Substitutions in a minibinder against NrdR

The starting design is a 64-residue minibinder whose three helices all rest against a largely helical surface of the bacterial transcriptional repressor NrdR. All structures and outcomes here are computed predictions, and real binding may differ.

Target sequence: MLCPYCRNAETRVVDKRDSADEPVSRRRRECTRCSKRFTTYERLEDLPIKVVKKDGSLQDYDRDKIKRGIRIASQKRLADENINSMVDDIEMKILNRKSTKVAASDIGRMVLTRLKSSDKIAYMRFASVFLDFSGIEEFKEELEKIK

Starting design: QDEEILDRARRLVDRAEEDFRRRRRGMDDEEYLGRVARLLNRLMNILADGEDVEEDRRYIARLR

Modelled complex:
């Protein structure tokens, strides 16, 4: 890896710090020429997950889609830190599955579970659209769940 | 504030259920579905506290 200060090609890891609760490795590097130190982060380039949509089609998993959906449902009610934490938790649940496929409906339920405990208005806004209600009884059932 | 919004939604649902129960037999399926759609739209407006949410709803629907 090139040194960001002098562009020397040789840098070495001098310390390694990993968080037990994140899929990210943090490394402290030192340039062999200028002796300056800098920090690098290692994470997976791509998650090997496909999402099965309602129509049966497959899409690549996209963290930003889920994040935007939650932000939209919550408007200004939830801080970005809370939304990121929810998405991190959902990703961990997806990665702990034995399959490389997950239904969009399963992801939506994971979102609803977390919204239910965080913001009842955001829960109802997300549920009323995502669950595609065809009758008033379904809306009422969701309202009863958040009493 | 949040409980007031949810209570408004609950009252609208309760009134609508009673009205549908009384009138369902005199109503064909297409009219029933139209009234349900309009009611769901009113409920969404209550939850949004009057803000326009058309694009937001379309985005969430695409996540399905």
């Amino acid at each position: 890896m090139l040194c960001p200060y002098c562009r020397n090609a040789e840098t070495r890891v001098v310390d390694k710090r990993d968080s037990a609760d994140e899929p990210v490795s943090r490394r402290r590097r030192e340039c062999t020429r200028c002796s300056k130190r800098f920090t690098t982060y290692e994470r997976l380039e791509d998650l090997p997950i496909k999402v099965v949509k309602k129509d049966g089609s497959l899409q690549d998993y996209d963290r930003d889609k889920i994040k935007r959906g939650i932000r939209i449902a919550s408007q200004k009610r939830l801080a970005d830190e809370n939304i990121n934490s929810m998405v991190d938790d959902i990703e961990m649940k997806i990665l702990n599955r034995k399959s490389t496929k997950v239904a969009a409906s399963d992801i939506g339920r994971m979102v609803l579970t977390r919204l239910k405990s965080s913001d009842k208005i955001a829960y109802m806004r997300f549920a009323s659209v995502f669950l595609d209600f065809s009758g008033i009884e379904e809306f009422k059932e969701e309202l009863e769940k958040i009493k | 504030q949040d409980e007031e919004i949810l209570d408004r939604a609950r009252r609208l649902v309760d009134r609508a259920e009673e009205d549908f129960r009384r009138r369902r037999r005199g109503m064909d399926d297409e009219e029933y579905l139209g009234r349900v759609a309009r009611l769901l739209n009113r409920l969404m407006n209550i939850l949004a506290d009057g803000e326009d949410v058309e694009e937001d709803r379309r985005y969430i629907a695409r996540l399905r």

Binder helix 1 lays Ile5 and Leu6 against target Ile121, and its acidic residues pair with target Arg77, Lys120 and Lys140. Helix 2 brings Leu40, Leu43 and Leu47 onto target Phe139. Helix 3 sets Ile60 among target Ile72, Ala73, Phe126, Val129 and Phe130, and the binder's terminal Arg64 forms a salt bridge with target Asp132. Each round alters the template, meaning the best design so far, and is compared with it.

Round 1 makes V13A, which is expected to strengthen the complex. In helix 1, the binder's alanine touches the same target residues as the valine: Ile136, Phe139 and Lys140. Binder Ala9 also gains contact with target Phe139, so the smaller side chain may let the helix settle more closely. V13A is carried forward.

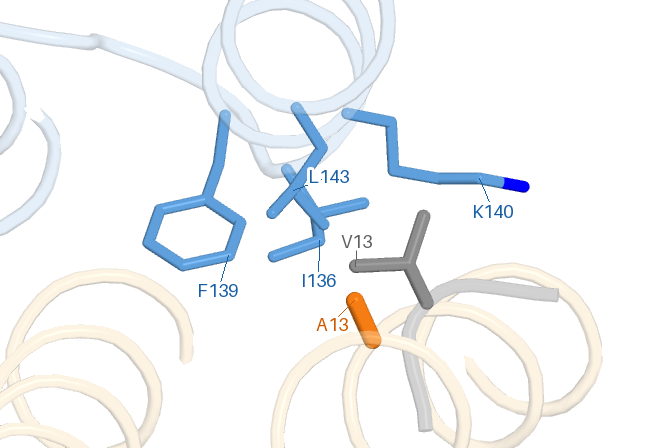
V13A beside target Ile136, Phe139 and Lys140, with the old side chain in gray, the new one in orange and target residues in blue. Each close-up shows one of several predicted models, with close polar atoms joined by dashes; the description keeps to bonds found in a majority of the models.

Given V53W in round 2, predicted binding improves. The valine, in the binder loop before helix 3, only grazes target Arg125, whereas tryptophan lies against both Arg125 and Val129. Binder Met44 shifts from those residues to target Ser128, and binder Ala13 loses target Ile136. The broad ring probably covers surface that valine cannot reach. V53W joins the template.

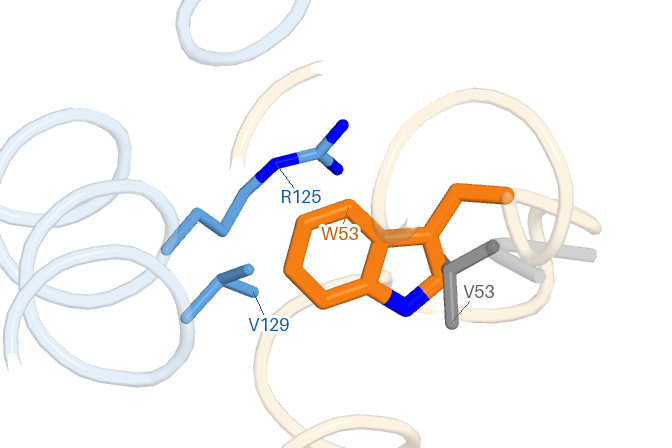
V53W with target Arg125 and Val129.

Round 3, A13Q: predicted binding deteriorates relative to the template. Glutamine keeps the alanine's contact with target Lys140, adds target Phe139 and hydrogen bonds to the backbone of target Ile136. These extra contacts do not explain the loss, but alanine now outperforms two larger residues, which suggests that room is limited. Ala13 stays.

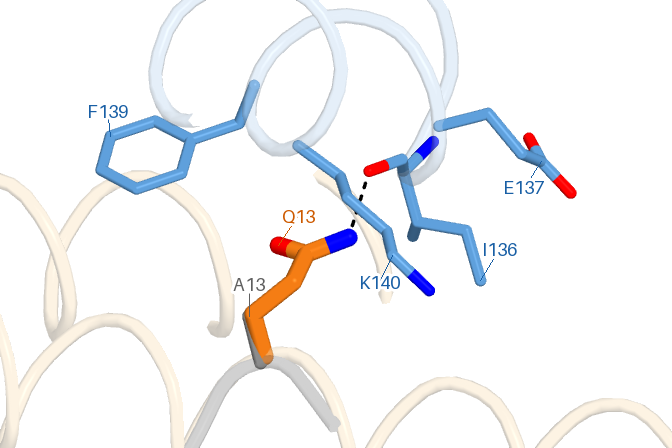
A13Q among target Ile136, Glu137, Phe139 and Lys140.

In round 4, I5R+Y59E is expected to weaken the complex. Binder Arg5 gives up the isoleucine's contact with target Ile121 and sits near the positive charge of target Arg77. In helix 3, Tyr59 covers target Arg68, Gly69 and Ile72, while glutamate reaches only Ile72. Either repulsion or lost packing could be responsible, and neither substitution is kept.

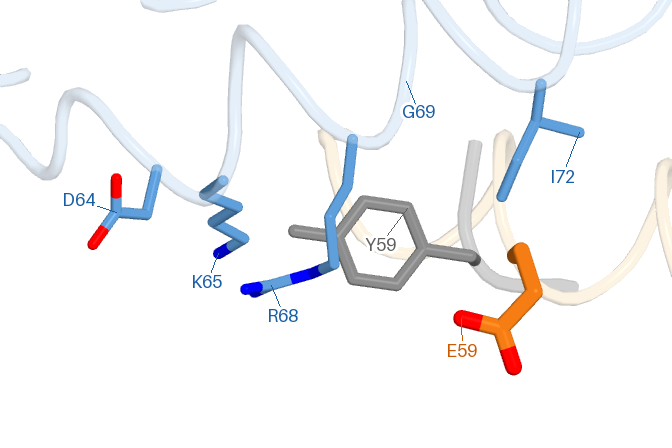
Y59E with target Arg68, Gly69 and Ile72.

With L6Y+E17W in round 5, expected binding is greatly diminished. Binder Tyr6 leaves the leucine's partners, target Lys120 and Ile121, for target Leu143, while retaining target Ile146. Binder Trp17 lies against target Ile136, Glu137 and Lys140 but cannot form the glutamate's salt bridge to that lysine. Binder Asp2 also loses its bridge to target Arg77. Helix 1 may need these charge pairs, though the two substitutions cannot be judged separately. Both are dropped.

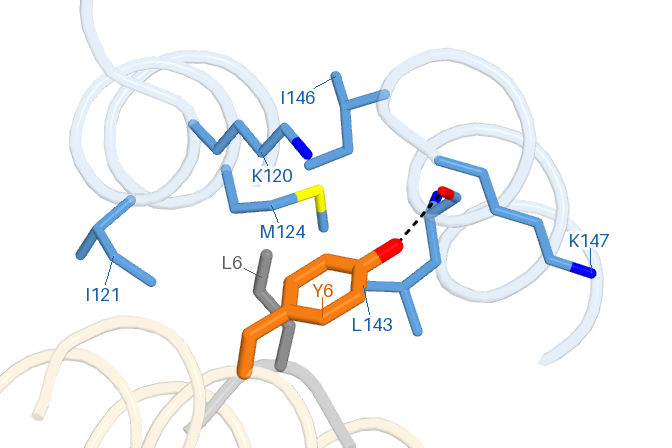
L6Y near target Lys120, Ile121, Leu143 and Ile146.

Round 6, I5R alone: computed binding falls below that of the template. Binder Arg5 again loses target Ile121 and lies close to target Arg77, so this substitution is unfavorable even without Y59E. Two neighboring positive charges are a plausible cause. The template keeps Ile5.

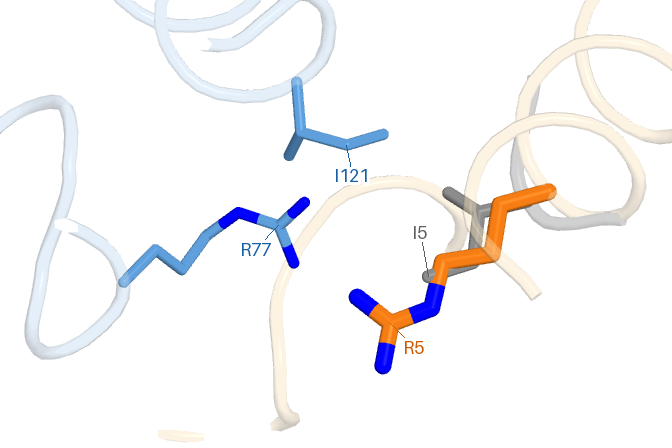
I5R beside target Arg77 and Ile121.

Round 7 brings L47M+I60M, which is expected to weaken the complex severely. In helix 2, Met47 touches target Met124 and Phe139 as the leucine does. In helix 3, Met60 keeps most of the isoleucine's partners but loses target Phe130. Flexible methionines may fit less snugly than branched side chains, although the modest contact changes hardly account for so large a drop. The pair is discarded.

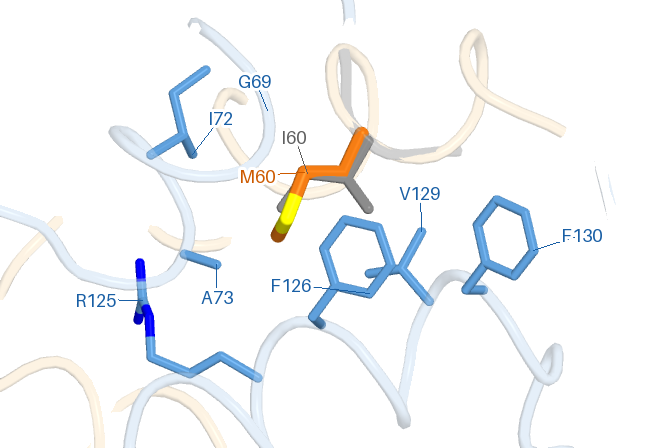
I60M among target Ile72, Ala73, Phe126, Val129 and Phe130.

Given L47S+D56T in round 8, predicted binding is far poorer. In the template, binder Leu47 rests on target Met124 and Phe139, and binder Asp56 on target Ile72. The variant cannot be placed reliably on the target, so its contacts are unknown. A small polar serine probably suits the leucine's hydrophobic site badly, but D56T may contribute too. Neither is retained.

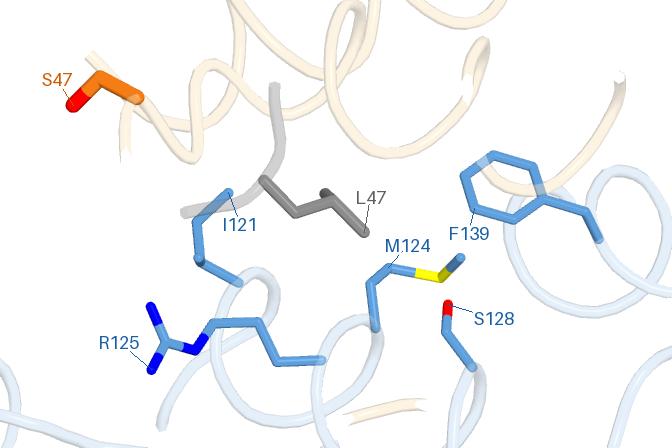
L47S, with the variant overlaid on the earlier design's pose, near target Met124, Arg125 and Phe139.

Round 9, R23S+R57K: predicted binding improves over the template. Position 23 in helix 1 has no lasting target contact before or after, and Lys57 in helix 3 touches target Val129 just as the arginine does. Elsewhere, binder Ile60 takes over target Gly69 from binder Tyr59. Binder Arg64 gains hydrogen bonds to the backbone of target Val129 and Phe130 and is no longer close to the positive target Lys54. The benefit may therefore be indirect, through a better seated C-terminus. Both substitutions are carried forward, with their separate shares unknown.

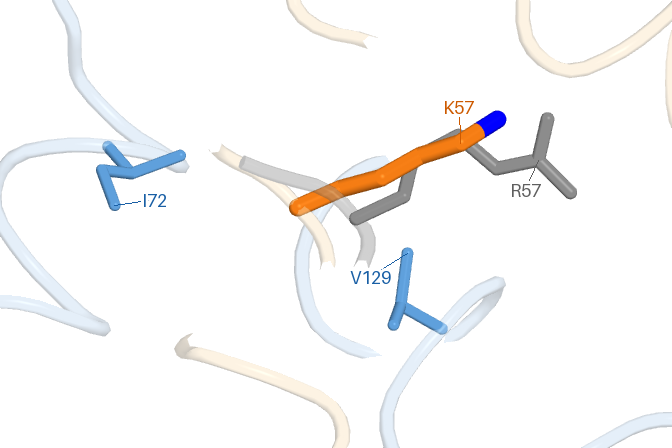
R57K with target Ile72 and Val129.

In round 10, L40I is expected to weaken the complex. Both isomers touch target Phe133 from helix 2. Binder Ala13 and Glu17 gain target Ile136 as binder Phe20 loses it, and binder Arg64 loses its hydrogen bond to target Phe130. Branching nearer the backbone may shift the binder, but the local contact offers no explanation. Leu40 remains.

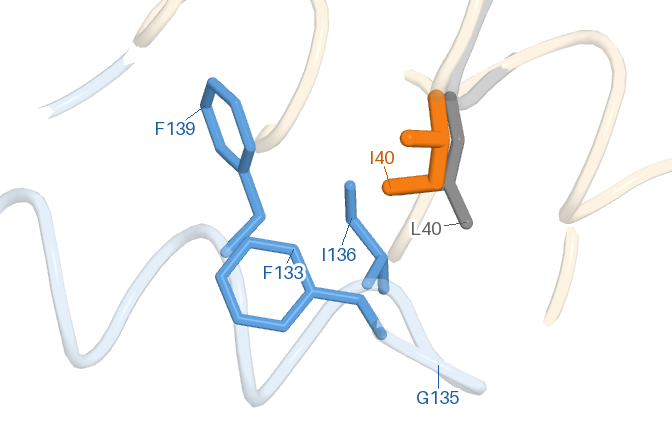
L40I near target Phe133, Gly135, Ile136 and Phe139.

When round 11 applies I5R to the updated template, expected binding is diminished. This time binder Arg5 preserves the isoleucine's contact with target Ile121, yet still sits near target Arg77. Charge repulsion thus fits all the Arg5 variants better than lost packing does. The template is unchanged.

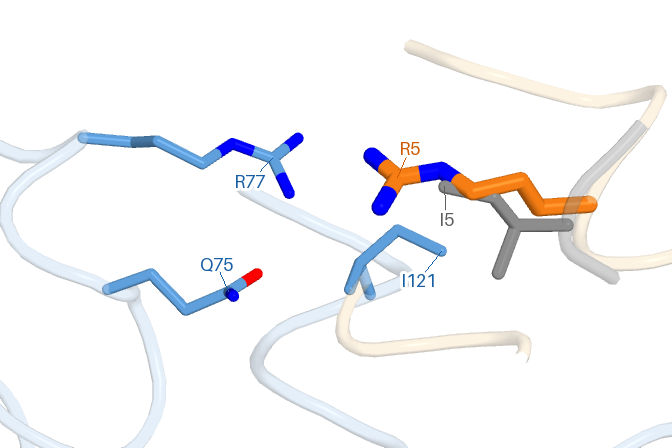
I5R with target Gln75, Arg77 and Ile121.

Round 12, I60E: modelled binding deteriorates sharply. Binder Ile60 fills a hydrophobic pocket formed by target Gly69, Ile72, Ala73, Phe126, Val129 and Phe130, whereas glutamate finds no stable partner. Binder Lys57, Tyr59 and Arg62 lose contacts as well. The cost of burying a charge probably pushes helix 3 out of place. Ile60 is kept.

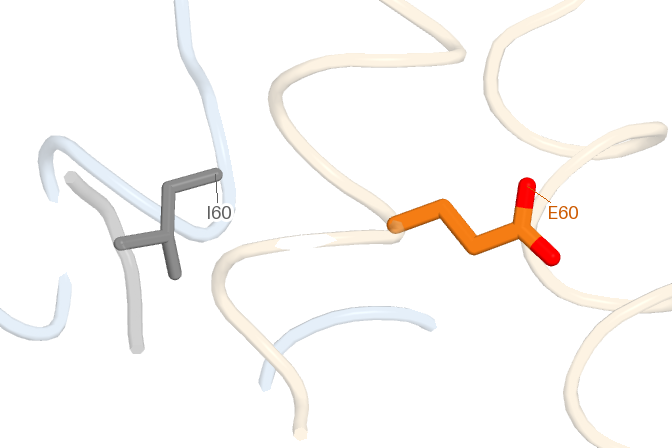
I60E, with the old binder overlaid on the new pose and no target residue near enough to draw.

Round 13 makes V36T, which is expected to leave the complex about as strong as before. Val36 in helix 2 rests on target Gly135, while the similarly shaped but more polar threonine only brushes target Ser134 and Gly135. This contact with a target loop seems to matter little. The template retains Val36.

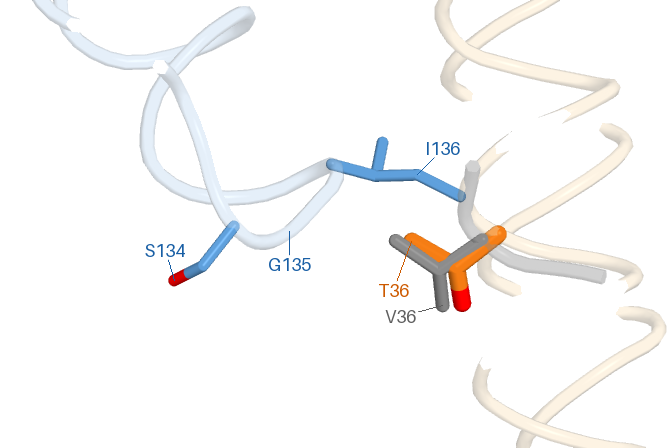
V36T beside target Ser134, Gly135 and Ile136.

Given L40F+R64Y in round 14, predicted binding is much reduced. Binder Phe40 keeps target Phe133 and adds Gly135 and Phe139, while binder Val36 loses that glycine. Binder Tyr64 abandons the arginine's salt bridge to target Asp132 and its backbone hydrogen bonds, landing on another patch around target Val51, Asp62 and Lys65. Losing the terminal anchor and crowding helix 2 are both possible causes. Neither substitution is kept.

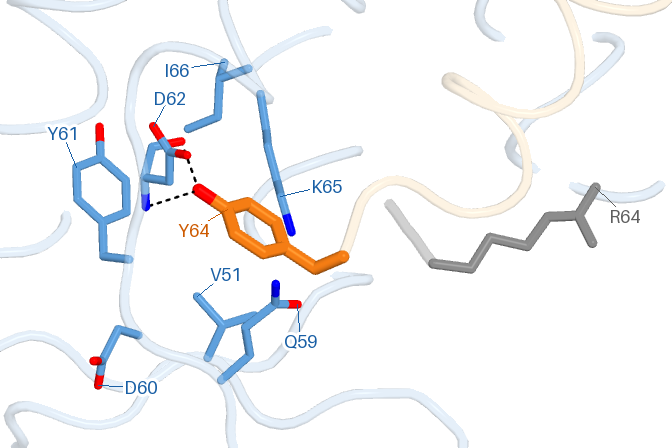
R64Y, with the old binder overlaid on the new pose, near target Val51, Gln59, Asp62 and Lys65.

Round 15, R64Q: predicted binding declines against the template. Binder Gln64 still hydrogen bonds to the backbone of target Phe130 and gains a backbone interaction with target Lys54, but it loses target Val129 and, being neutral, has no salt bridge to target Asp132. Binder Ile60 also loses target Gly69 and Phe130. The arginine's charge likely helps hold this end of the binder, and Arg64 stays.

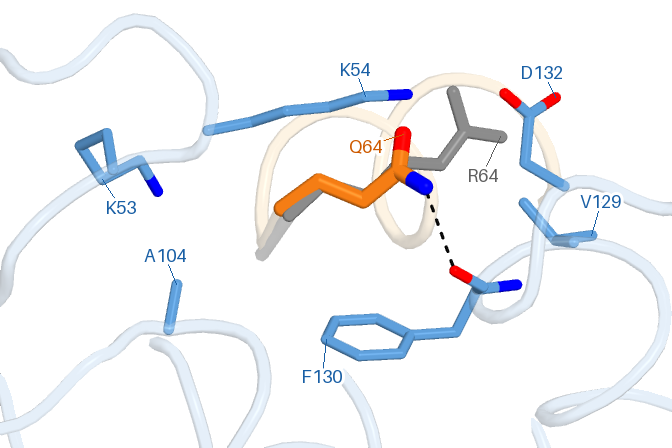
R64Q with target Lys54, Val129, Phe130 and Asp132.

In round 16, M44A is expected to weaken the complex. Met44 reaches from helix 2 to target Ser128, whereas alanine makes no consistent contact, and binder Ile60 loses target Gly69. This position apparently needs enough length to span the gap, so the template keeps methionine.

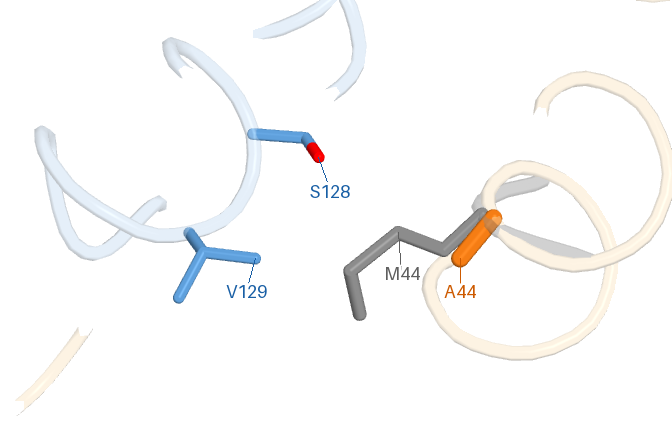
M44A near target Ser128 and Val129.

With W53T in round 17, expected binding is diminished. Threonine in the binder loop holds neither of the tryptophan's contacts with target Arg125 and Val129. Valine and threonine both fare worse than tryptophan here, supporting the idea that reach and surface area matter. Trp53 remains.

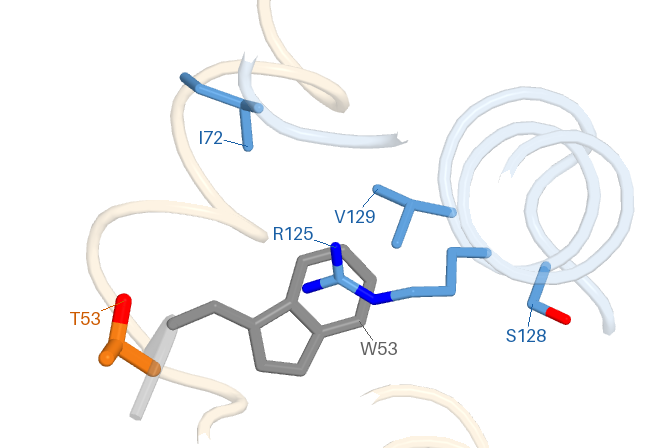
W53T with target Arg125, Ser128 and Val129.

Round 18, I60W: computed binding falls far below that of the template. Binder Trp60 still touches much of the pocket, but loses target Gly69 and Phe130 and picks up target Arg125. Binder Trp53 loses that arginine, and binder Lys57 loses target Val129. The ring is probably too bulky, suggesting that the pocket selects for shape as well as hydrophobicity. Ile60 stays.

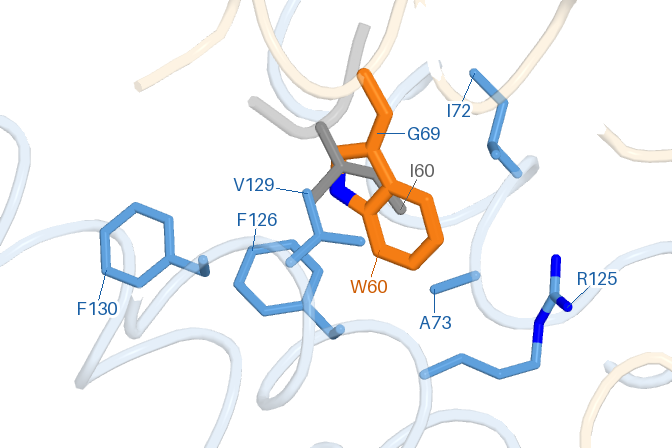
I60W among target Ile72, Arg125, Phe126, Val129 and Phe130.

Round 19 makes E3T, which is expected to leave the strength of the complex essentially unchanged. Glu3, near the start of helix 1, forms a salt bridge with target Lys120, while threonine has no persistent partner. The bridge seems dispensable, perhaps because water competes for charges at the edge of an interface. E3T is not adopted.

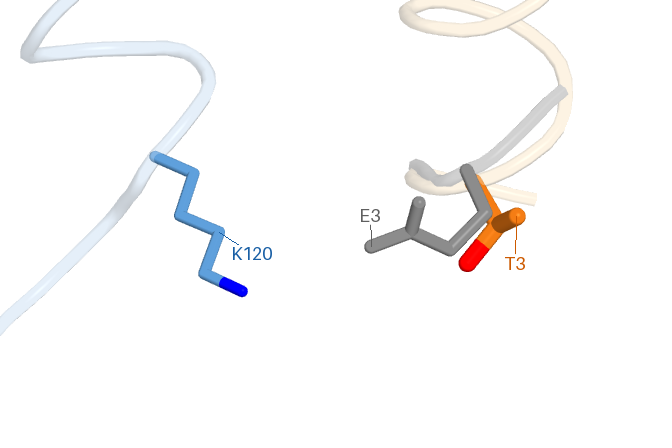
E3T beside target Lys120.

The best design overall is V13A+R23S+V53W+R57K. It has a confidently modelled interface and is predicted to bind far better than the starting design.

Final design: QDEEILDRARRLADRAEEDFRRSRRGMDDEEYLGRVARLLNRLMNILADGEDWEEDKRYIARLR

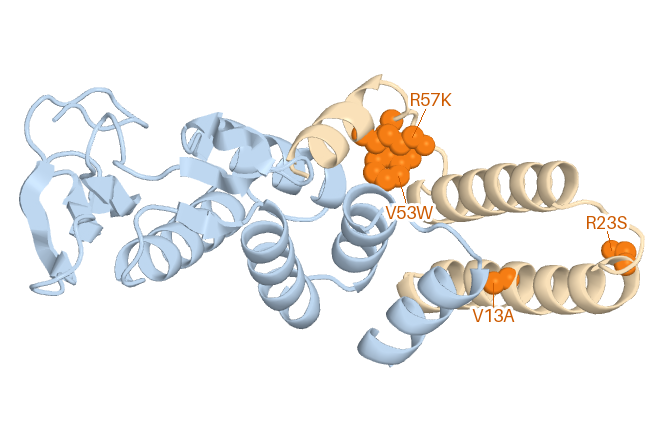
The final complex, with the target in pale blue, the binder in pale orange and side chains that differ from the start as orange spheres.

Against NrdR, the predictions favor closely fitted hydrophobic side chains bordered by complementary charges. Binder position 60 does best as isoleucine in the pocket around target Ile72, Phe126 and Phe130. Position 53 favors a large aromatic over target Arg125 and Val129, position 13 a small alanine, and position 44 a side chain long enough to reach target Ser128. Leucine is preferred at 40, against target Phe133, and arginine at 64, paired with target Asp132. Binder Leu6, Glu17, Leu47, Asp56 and Tyr59 look worth keeping, as do Ser23 and Lys57, although that evidence comes only from paired substitutions. Positions 3 and 36 tolerate threonine.

The predictions argue against a positive charge at binder position 5, next to target Arg77, and against a charged or oversized residue at 60. They also disfavor larger side chains at 13, short ones at 44 or 53, and the loss of the positive charge at 64.